Mutating a nanobody against bacterial glycine cleavage system H protein

The starting design was a nanobody (VHH) with this sequence: QVQLVESGGGLVQPGRSLRLSCAASGYPGTPPRMAWYRQAPGKQRELVASIRRSGRTRYADSVKGRFTISRDNGKNTVYLQMNSLKPEDTAVYYCNVGFGLYWGQGTQVTVSS

Its target was a bacterial glycine cleavage system H protein: MEYEGYVFPDDLKYEKNHFWAKMEGDLVVTGATEFISKQAGEITFVDLPEEGDDASQGKPYGSIESGKWVGRIYAVVSGEIVEVNSLLEDEPEKMNESPYGEAWICKIRPSNLEEEMKALMDPNDAFKDFIKEEIRKIEEQKK

Here is the predicted structure of the unmutated complex.
């Protein structure tokens, strides 16, 4: 899907803080959407979640930094973090270049998969309305 | 309620040392990350150092080799050992947990002749 100049792949699910989720076997893979990276500008540092820690859906467990912007990384589902993408420690700009590919953030073994996946958004017309409102909020903040 | 209490700031001469501490009371369990930020007059707040529950650390380039962050998970307390202090280290130092959610009131560090 493409909407207002942003790409949102059709095979992903999304949450309100602009992180995506994808099933990979019994694990959930997650990363930031290009809505995040276009707001941040050039990303210079990622404070990744840690393997072995617990994630809780909707709670922060990392951060993303650029020269002008600091944001939090929010968990798309609850569970155990089993793998992190250490590429982002050395090459944080991959989040700008390949947000849906090379710049995945971590993989989670979910603890409440069925319920929490229902809470995520599909890239449909309701999701377009959500993105439109998010854009409106950003434009108002610039005034 | 999460409360962060910093201590250890002060006025010191260049080349001296200070040790900051910050206790995080009311945080449920062990904070996954504890950090020190600083803000000099007229500048934006910047990360100085962070430490994960595992002990993994990160430092701003300007303090590498001079500052050491550590933590006591049993007390939910984070420390910053600041050696070889320079005038450019003068700032208010803030304790942070929760990836920006909880901040202390700050402690002043002044490095001056």
């Amino acid at each position: 899907m493409e909407y207002e100049g942003y790409v949102f792949p059709d095979d992903l699910k999304y949450e309100k803080n602009h992180f995506w989720a994808k099933m990979e076997g019994d694990l959930v893979v997650t990363g930031a959407t290009e809505f995040i990276s276009k707001q941040a500008g050039e990303i210079t540092f990622v404070d990744l979640p840690e393997e072995g820690d617990d994630a809780s859906q909707g709670k922060p467990y990392g951060s993303i930094e650029s020269g002008k912007w600091v944001g939090r990384i929010y968990a798309v589902v609850s569970g155990e973090i089993v793998e992190v993408n250490s590429l982002l420690e050395d090459e944080p700009e991959k989040m700008n270049e390949s947000p849906y590919g090379e710049a995945w953030i971590c993989k989670i073994r979910p603890s409440n998969l069925e319920e929490e996946m229902k809470a995520l958004m599909d890239p449909n017309d309701a999701f377009k309305d959500f993105i439109k409102e998010e854009i409106r909020k950003i434009e108002e903040q610039k005034k | 309620q999460v409360q962060l209490v910093e201590s250890g700031g002060g006025l010191v001469q260049p080349g001296r040392s200070l040790r900051l501490s910050c206790a995080a009371s009311g945080y449920p369990g062990t904070p996954p990350r504890m950090a020190w930020y600083r803000q000099a007059p007229g500048k934006q707040r910047e990360l100085v150092a962070s430490i994960r529950r595992s002990g993994r650390t990160r430092y701003a380039d300007s303090v590498k080799g001079r500052f050491t962050i550590s933590r006591d998970n049993g007390k939910n307390t984070v420390y910053l050992q600041m050696n070889s202090l320079k005038p450019e280290d003068t700032a208010v130092y803030y304790c942070n947990v929760g990836f920006g959610l909880y901040w202390g009131q700050g402690t002043q560090v002044t490095v001056s002749s």

All structures were modelled, and each binding verdict is a prediction drawn from the modelled interface, not a measurement. Numbering is sequential along each chain.

The binder sat on an acidic surface of strands and loops. Its R33 (CDR1) and R52 (CDR2) formed salt bridges with target D47. Further along CDR2, R53 paired with target D53, S54 hydrogen-bonded to target E50, and R56 paired with target E89. In CDR3, F99 lay against target P60, Y61 and G62, while the loop's backbone hydrogen-bonded to target R72.

1. R58->M replaced a CDR2 arginine that rested against target F45. Its predicted effect on binding was unfavorable, and the starting design remained the current lead. The variant could not be placed reliably on the target, so its contacts were unknown. Methionine keeps a long chain but lacks the positive charge, which may matter on this acidic surface.

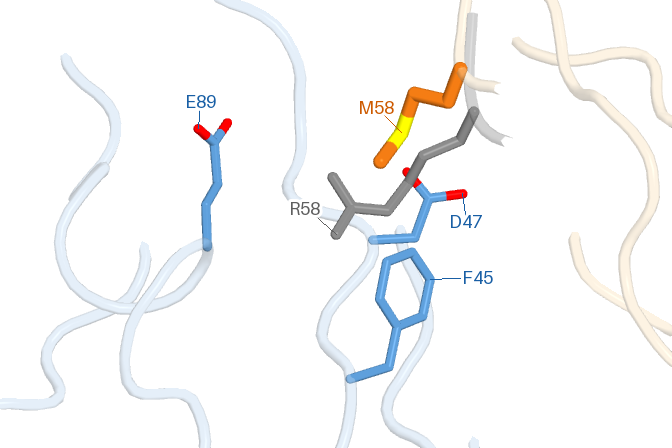
R58->M near target F45, D47 and E89, with the old side chain gray, the new one orange and target residues blue. Throughout, dashed lines are the polar contacts of just the one model drawn; some don't hold up in repeat predictions, and the text doesn't count them.

2. R58->L put a branched hydrophobic residue at the same position beside target F45. The variant was predicted to bind less tightly than the current lead. Again no dependable pose emerged, but the result suggested that hydrophobicity could not substitute for arginine.

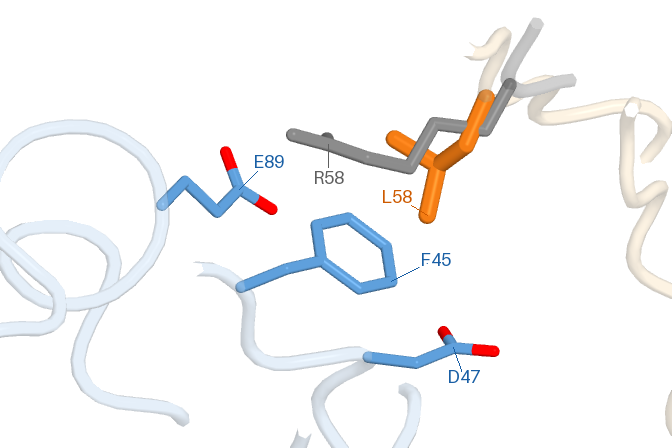
R58->L with target F45, D47 and E89.

3. R52->Y and L101->K were made together. Besides pairing with target D47, R52 had hydrogen-bonded to the target's L48 backbone and touched its E50. In CDR3, L101 had contacted target P60 and R72. With both mutations in place, the modelled binder fell far behind the current lead. Its pose was uncertain. Losing the R52 network was a plausible cause, as was placing lysine near the target's positive R72.

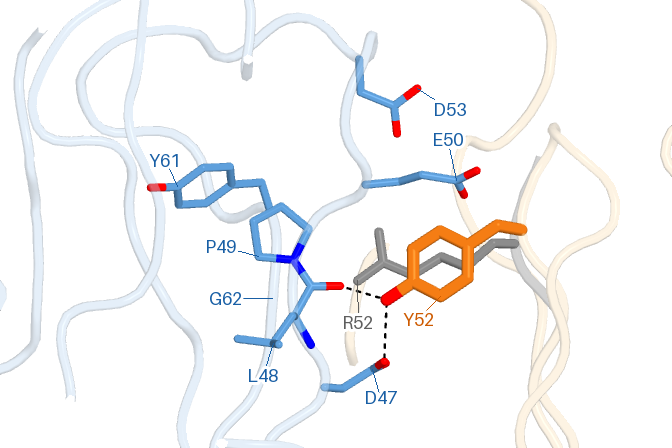
R52->Y with target D47, L48, E50, D53 and Y61.

4. F99->W and L101->E changed the CDR3 residues that lay on target P60, Y61 and G62 and on target P60 and R72, respectively. Computed binding was much tighter, and this variant became the current lead. W99 kept the old packing and added a hydrogen bond to target D47, while E101 still touched target P60. Binder R52 and R56 gained salt bridges, though G100 lost its backbone bond to target R72. Tryptophan's larger ring and NH donor may have suited the site, but the step did not separate the mutations.

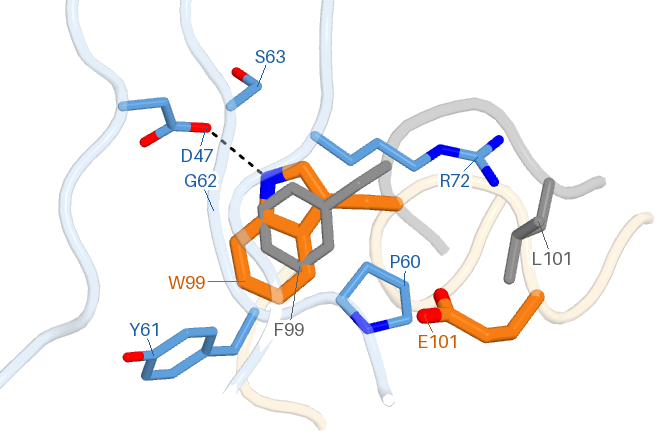
F99->W and L101->E with target D47, P60, Y61, G62 and R72.

5. P32->K and E101->W replaced a CDR1 proline that grazed target D53 and the glutamate resting on target P60. The predicted call was much worse. Without a trustworthy pose, contacts could not explain the drop or assign it to either mutation.

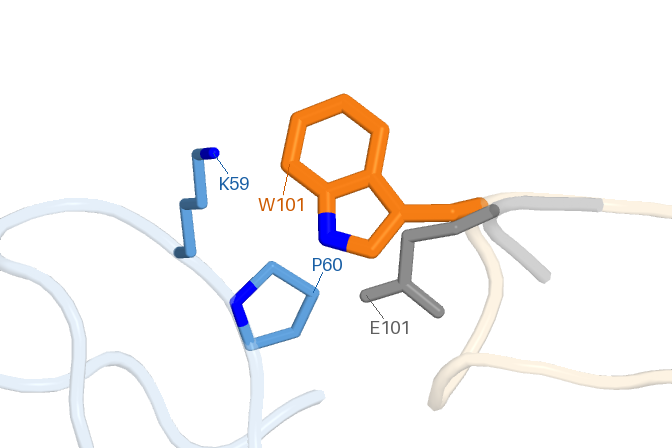
E101->W with target K59 and P60.

6. R58->V shortened a side chain that, in the current lead, both lay against target F45 and paired with target E65. The binder carrying it underperformed the lead in predicted binding. Valine hardly reached F45 and could not form the salt bridge, and binder W99 lost its hydrogen bond to target D47. Together with steps 1 and 2, this suggested that the position needed charge as well as reach.

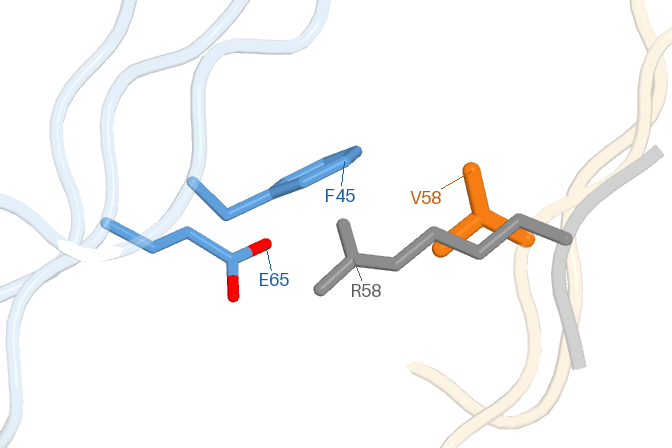
R58->V with target F45 and E65.

7. G100->I added a side chain in CDR3 where glycine had only brushed target R72. The prediction was favorable, and the variant became the current lead. I100 packed against target S63, V70 and R72 and restored the backbone hydrogen bond to R72. Binder R33 and Y37 engaged target E65, while R52, R53 and R56 of the binder gave up salt bridges. Covering unused surface probably outweighed those losses.

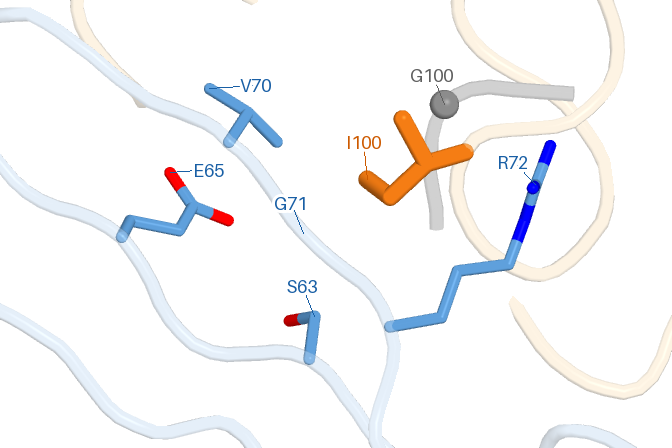
G100->I with target S63, E65, V70 and R72, the old binder laid onto the new pose.

8. R56->S and E101->R removed the CDR2 partner of target E89 and reversed a charge at the edge of target R72. This variant was expected to bind far less tightly than the current lead. No reliable pose was found, so a lost salt bridge and repulsion from R72 remained only possibilities.

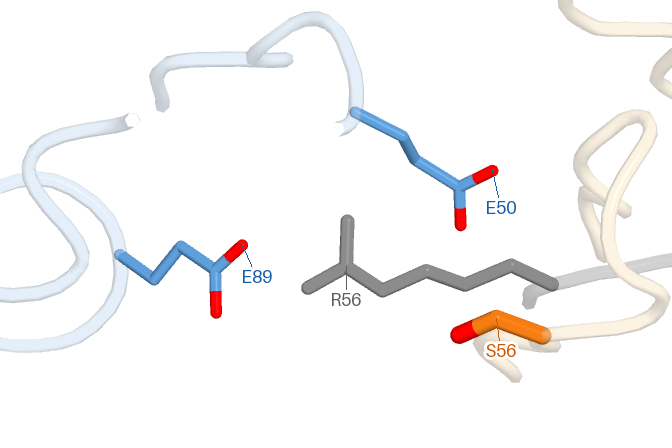
R56->S with target E50 and E89.

9. R33->D came with I100->G. R33 had bridged target D47 and E65, and I100 had covered target S63, V70 and R72. With these mutations, the modelled binder greatly underperformed the current lead. The pose shifted, D33 sat near the like charge of target D47, and G100 scarcely met target R72. Both repulsion and lost packing likely contributed.

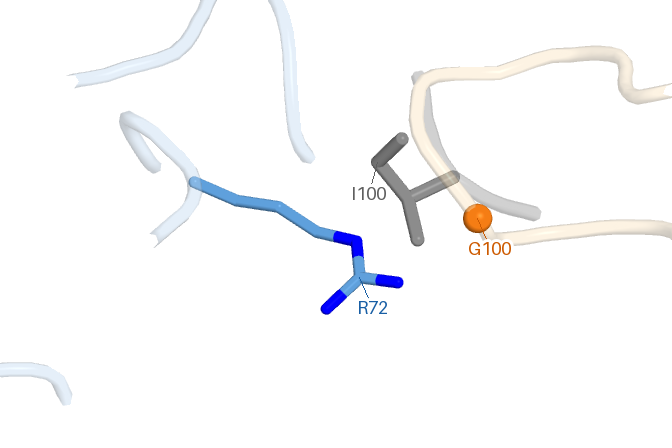
I100->G with target R72, the old binder laid onto the new pose.

10. P32->L replaced the CDR1 proline, which had no stable target contact in the current lead. Computed binding was much weaker. L32 only skimmed target D53. Some contacts formed elsewhere, but binder R33 lost its packing against target D47 and binder S50 lost its hydrogen bond to that residue. Removing the rigid proline may have disturbed the loop for little return.

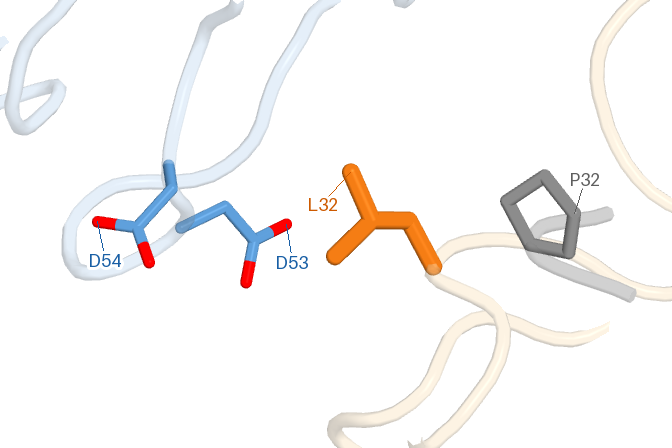
P32->L with target D53 and D54.

11. P32->L was combined with G98->D in CDR3, and neither old residue had steadily touched the target. The predicted call was better, making this the current lead. In a shifted pose, L32 packed against target D53 and Y61, while D98 merely grazed target P60. Binder R52 bonded to the target's Y61 backbone, R58 paired with target E65, and W99 reached target R72. Binder R33 and Y37 let go of target E65. Comparison with step 10 showed that D98 made the difference when leucine was present, perhaps by changing how the loops sat, since its own contact explained little.

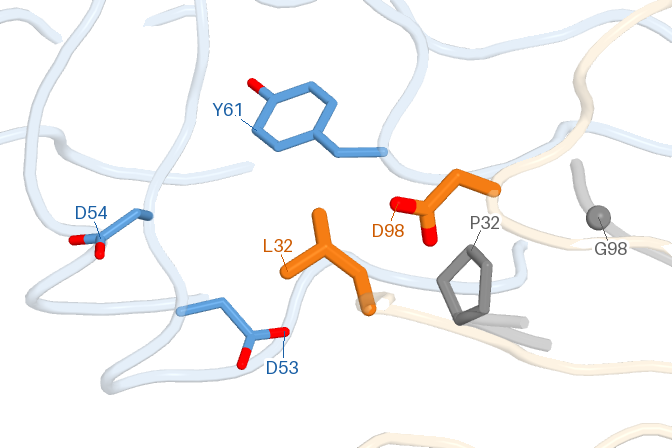
P32->L and G98->D with target D53, D54 and Y61.

12. L32->R and W99->F altered the leucine lying on target D53 and Y61 and the tryptophan spanning target P60, Y61, G62 and R72. The binder carrying both fell far short of the current lead in predicted binding. It had no well-defined pose, leaving the cause unresolved.

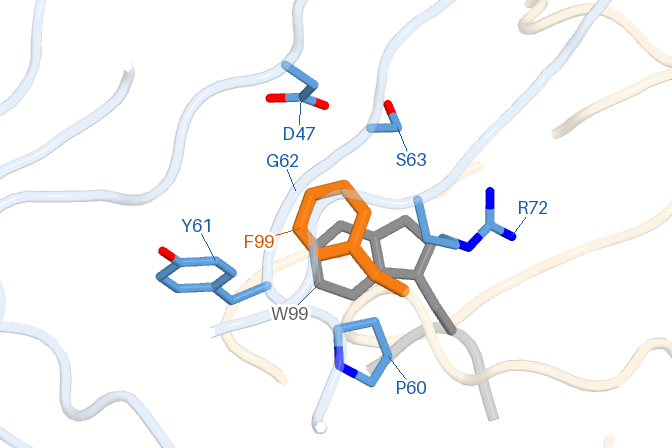
W99->F with target D47, P60, Y61, G62 and R72.

13. L32->K and D98->E put a charge at the contact with target D53 and Y61 and lengthened the acid near target P60. The predicted effect was strongly unfavorable. K32 touched target D53 and bonded to the target's D54 backbone, but no longer packed against Y61. Despite new contacts elsewhere, binder R52, R58 and E101 lost their links to target Y61, E65 and R72, respectively. Leucine's packing may have been worth more than lysine's polar contact, although E98 could also have been responsible.

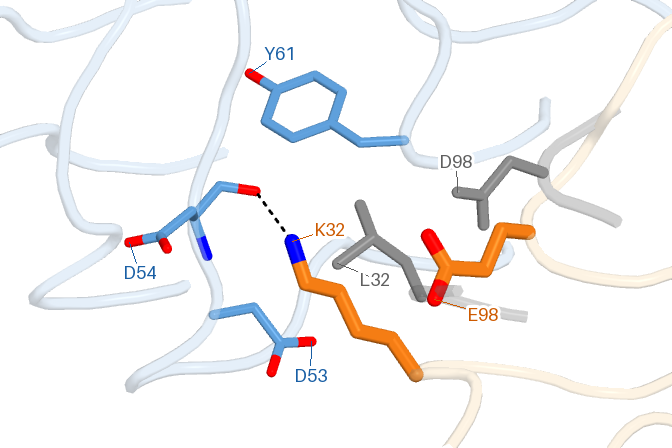
L32->K and D98->E with target D53, D54 and Y61.

14. R33->Q neutralized a CDR1 arginine that by now made only glancing contact with target D47. Taken alone, it was predicted to leave binding about as tight as in the current lead, which was kept. Q33 hydrogen-bonded to D47, suggesting that a neutral donor sufficed in this pose.

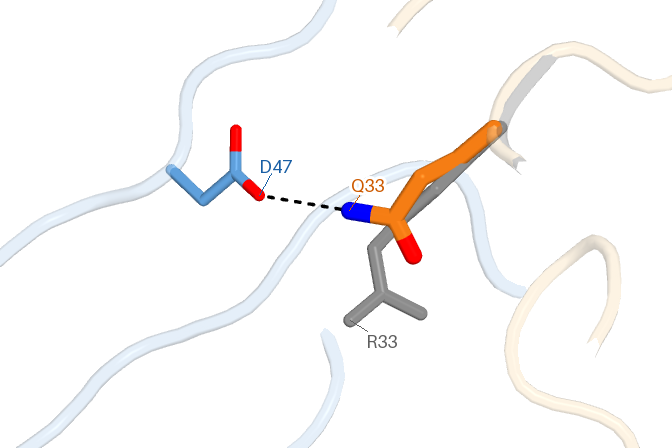
R33->Q with target D47.

15. L32->K and W99->F changed the residues covering target D53 and Y61 and target P60, Y61, G62 and R72, respectively. With both in place, modelled binding was far weaker than the current lead's. F99 kept the same partners with a smaller ring, while K32 traded target Y61 for D54. Binder R52 lost its bond to target Y61, and R58 switched from target E65 to E89. As in step 13, looser contact around Y61 was a possible cause.

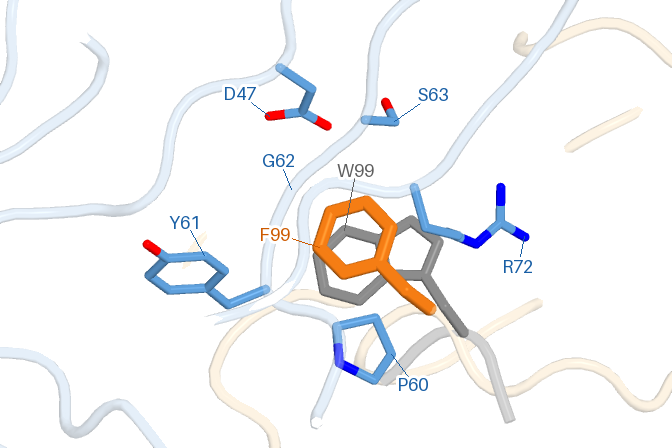
W99->F with target P60, Y61, G62, S63 and R72.

16. D98->G and W99->F restored the starting residues where aspartate had brushed target P60 and tryptophan had covered target P60, Y61, G62 and R72. Computed binding was much weaker. G98 made no lasting contact, and F99 lay on target D47, Y61 and G62 but no longer on P60 or R72. Binder I100 gained contact with target V70, while the R52 and R58 links formed in step 11 disappeared. The pair probably undid that step's arrangement.

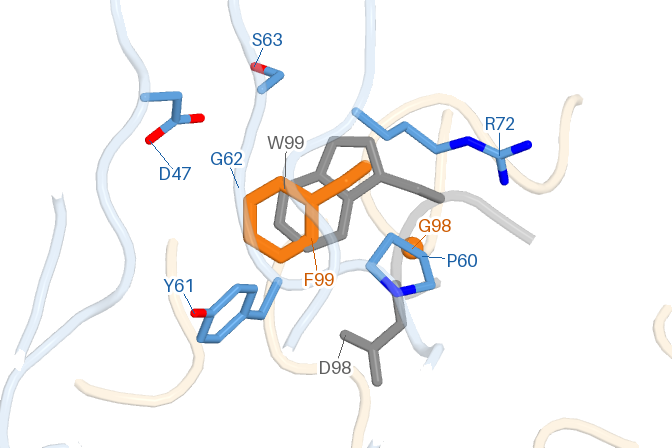
D98->G and W99->F with target D47, P60, Y61, G62 and R72.

The best design came from step 11 and carried P32->L, G98->D, F99->W, G100->I and L101->E. Its interface was modelled with confidence, and it was predicted to bind far better than the start.

Final sequence: QVQLVESGGGLVQPGRSLRLSCAASGYPGTPLRMAWYRQAPGKQRELVASIRRSGRTRYADSVKGRFTISRDNGKNTVYLQMNSLKPEDTAVYYCNVDWIEYWGQGTQVTVSS

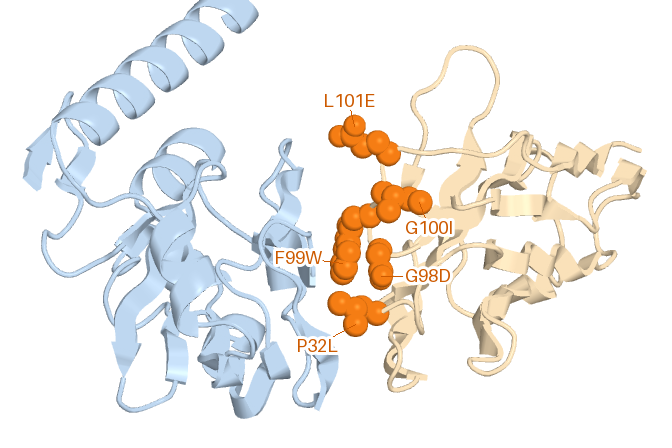
The final complex, with the target pale blue, the binder pale orange and the side chains that differ from the start as orange spheres.

The predictions favored a binder with a positive CDR2 facing the target's acids: R52 at target D47 and the nearby backbone, R56 at target E89, and R58 across target F45 and E65, with S54 hydrogen-bonding to target E50. They also favored hydrophobic packing around target P60, Y61 and R72, with a large aromatic at binder position 99, isoleucine over glycine at 100, and leucine at 32 provided D98 accompanied it. Binder E101 paired with target R72, though neither it nor W99 was tested alone. Binder position 33 accepted arginine or glutamine in the final pose.

The predictions disfavored hydrophobic replacements for binder R58. They also went against paired mutations that removed the binder's R52 or R56, shrank its W99, put an acid at 33, or put a positive charge at 32 or 101. Even on this acidic target, positive charge appeared useful only in particular places.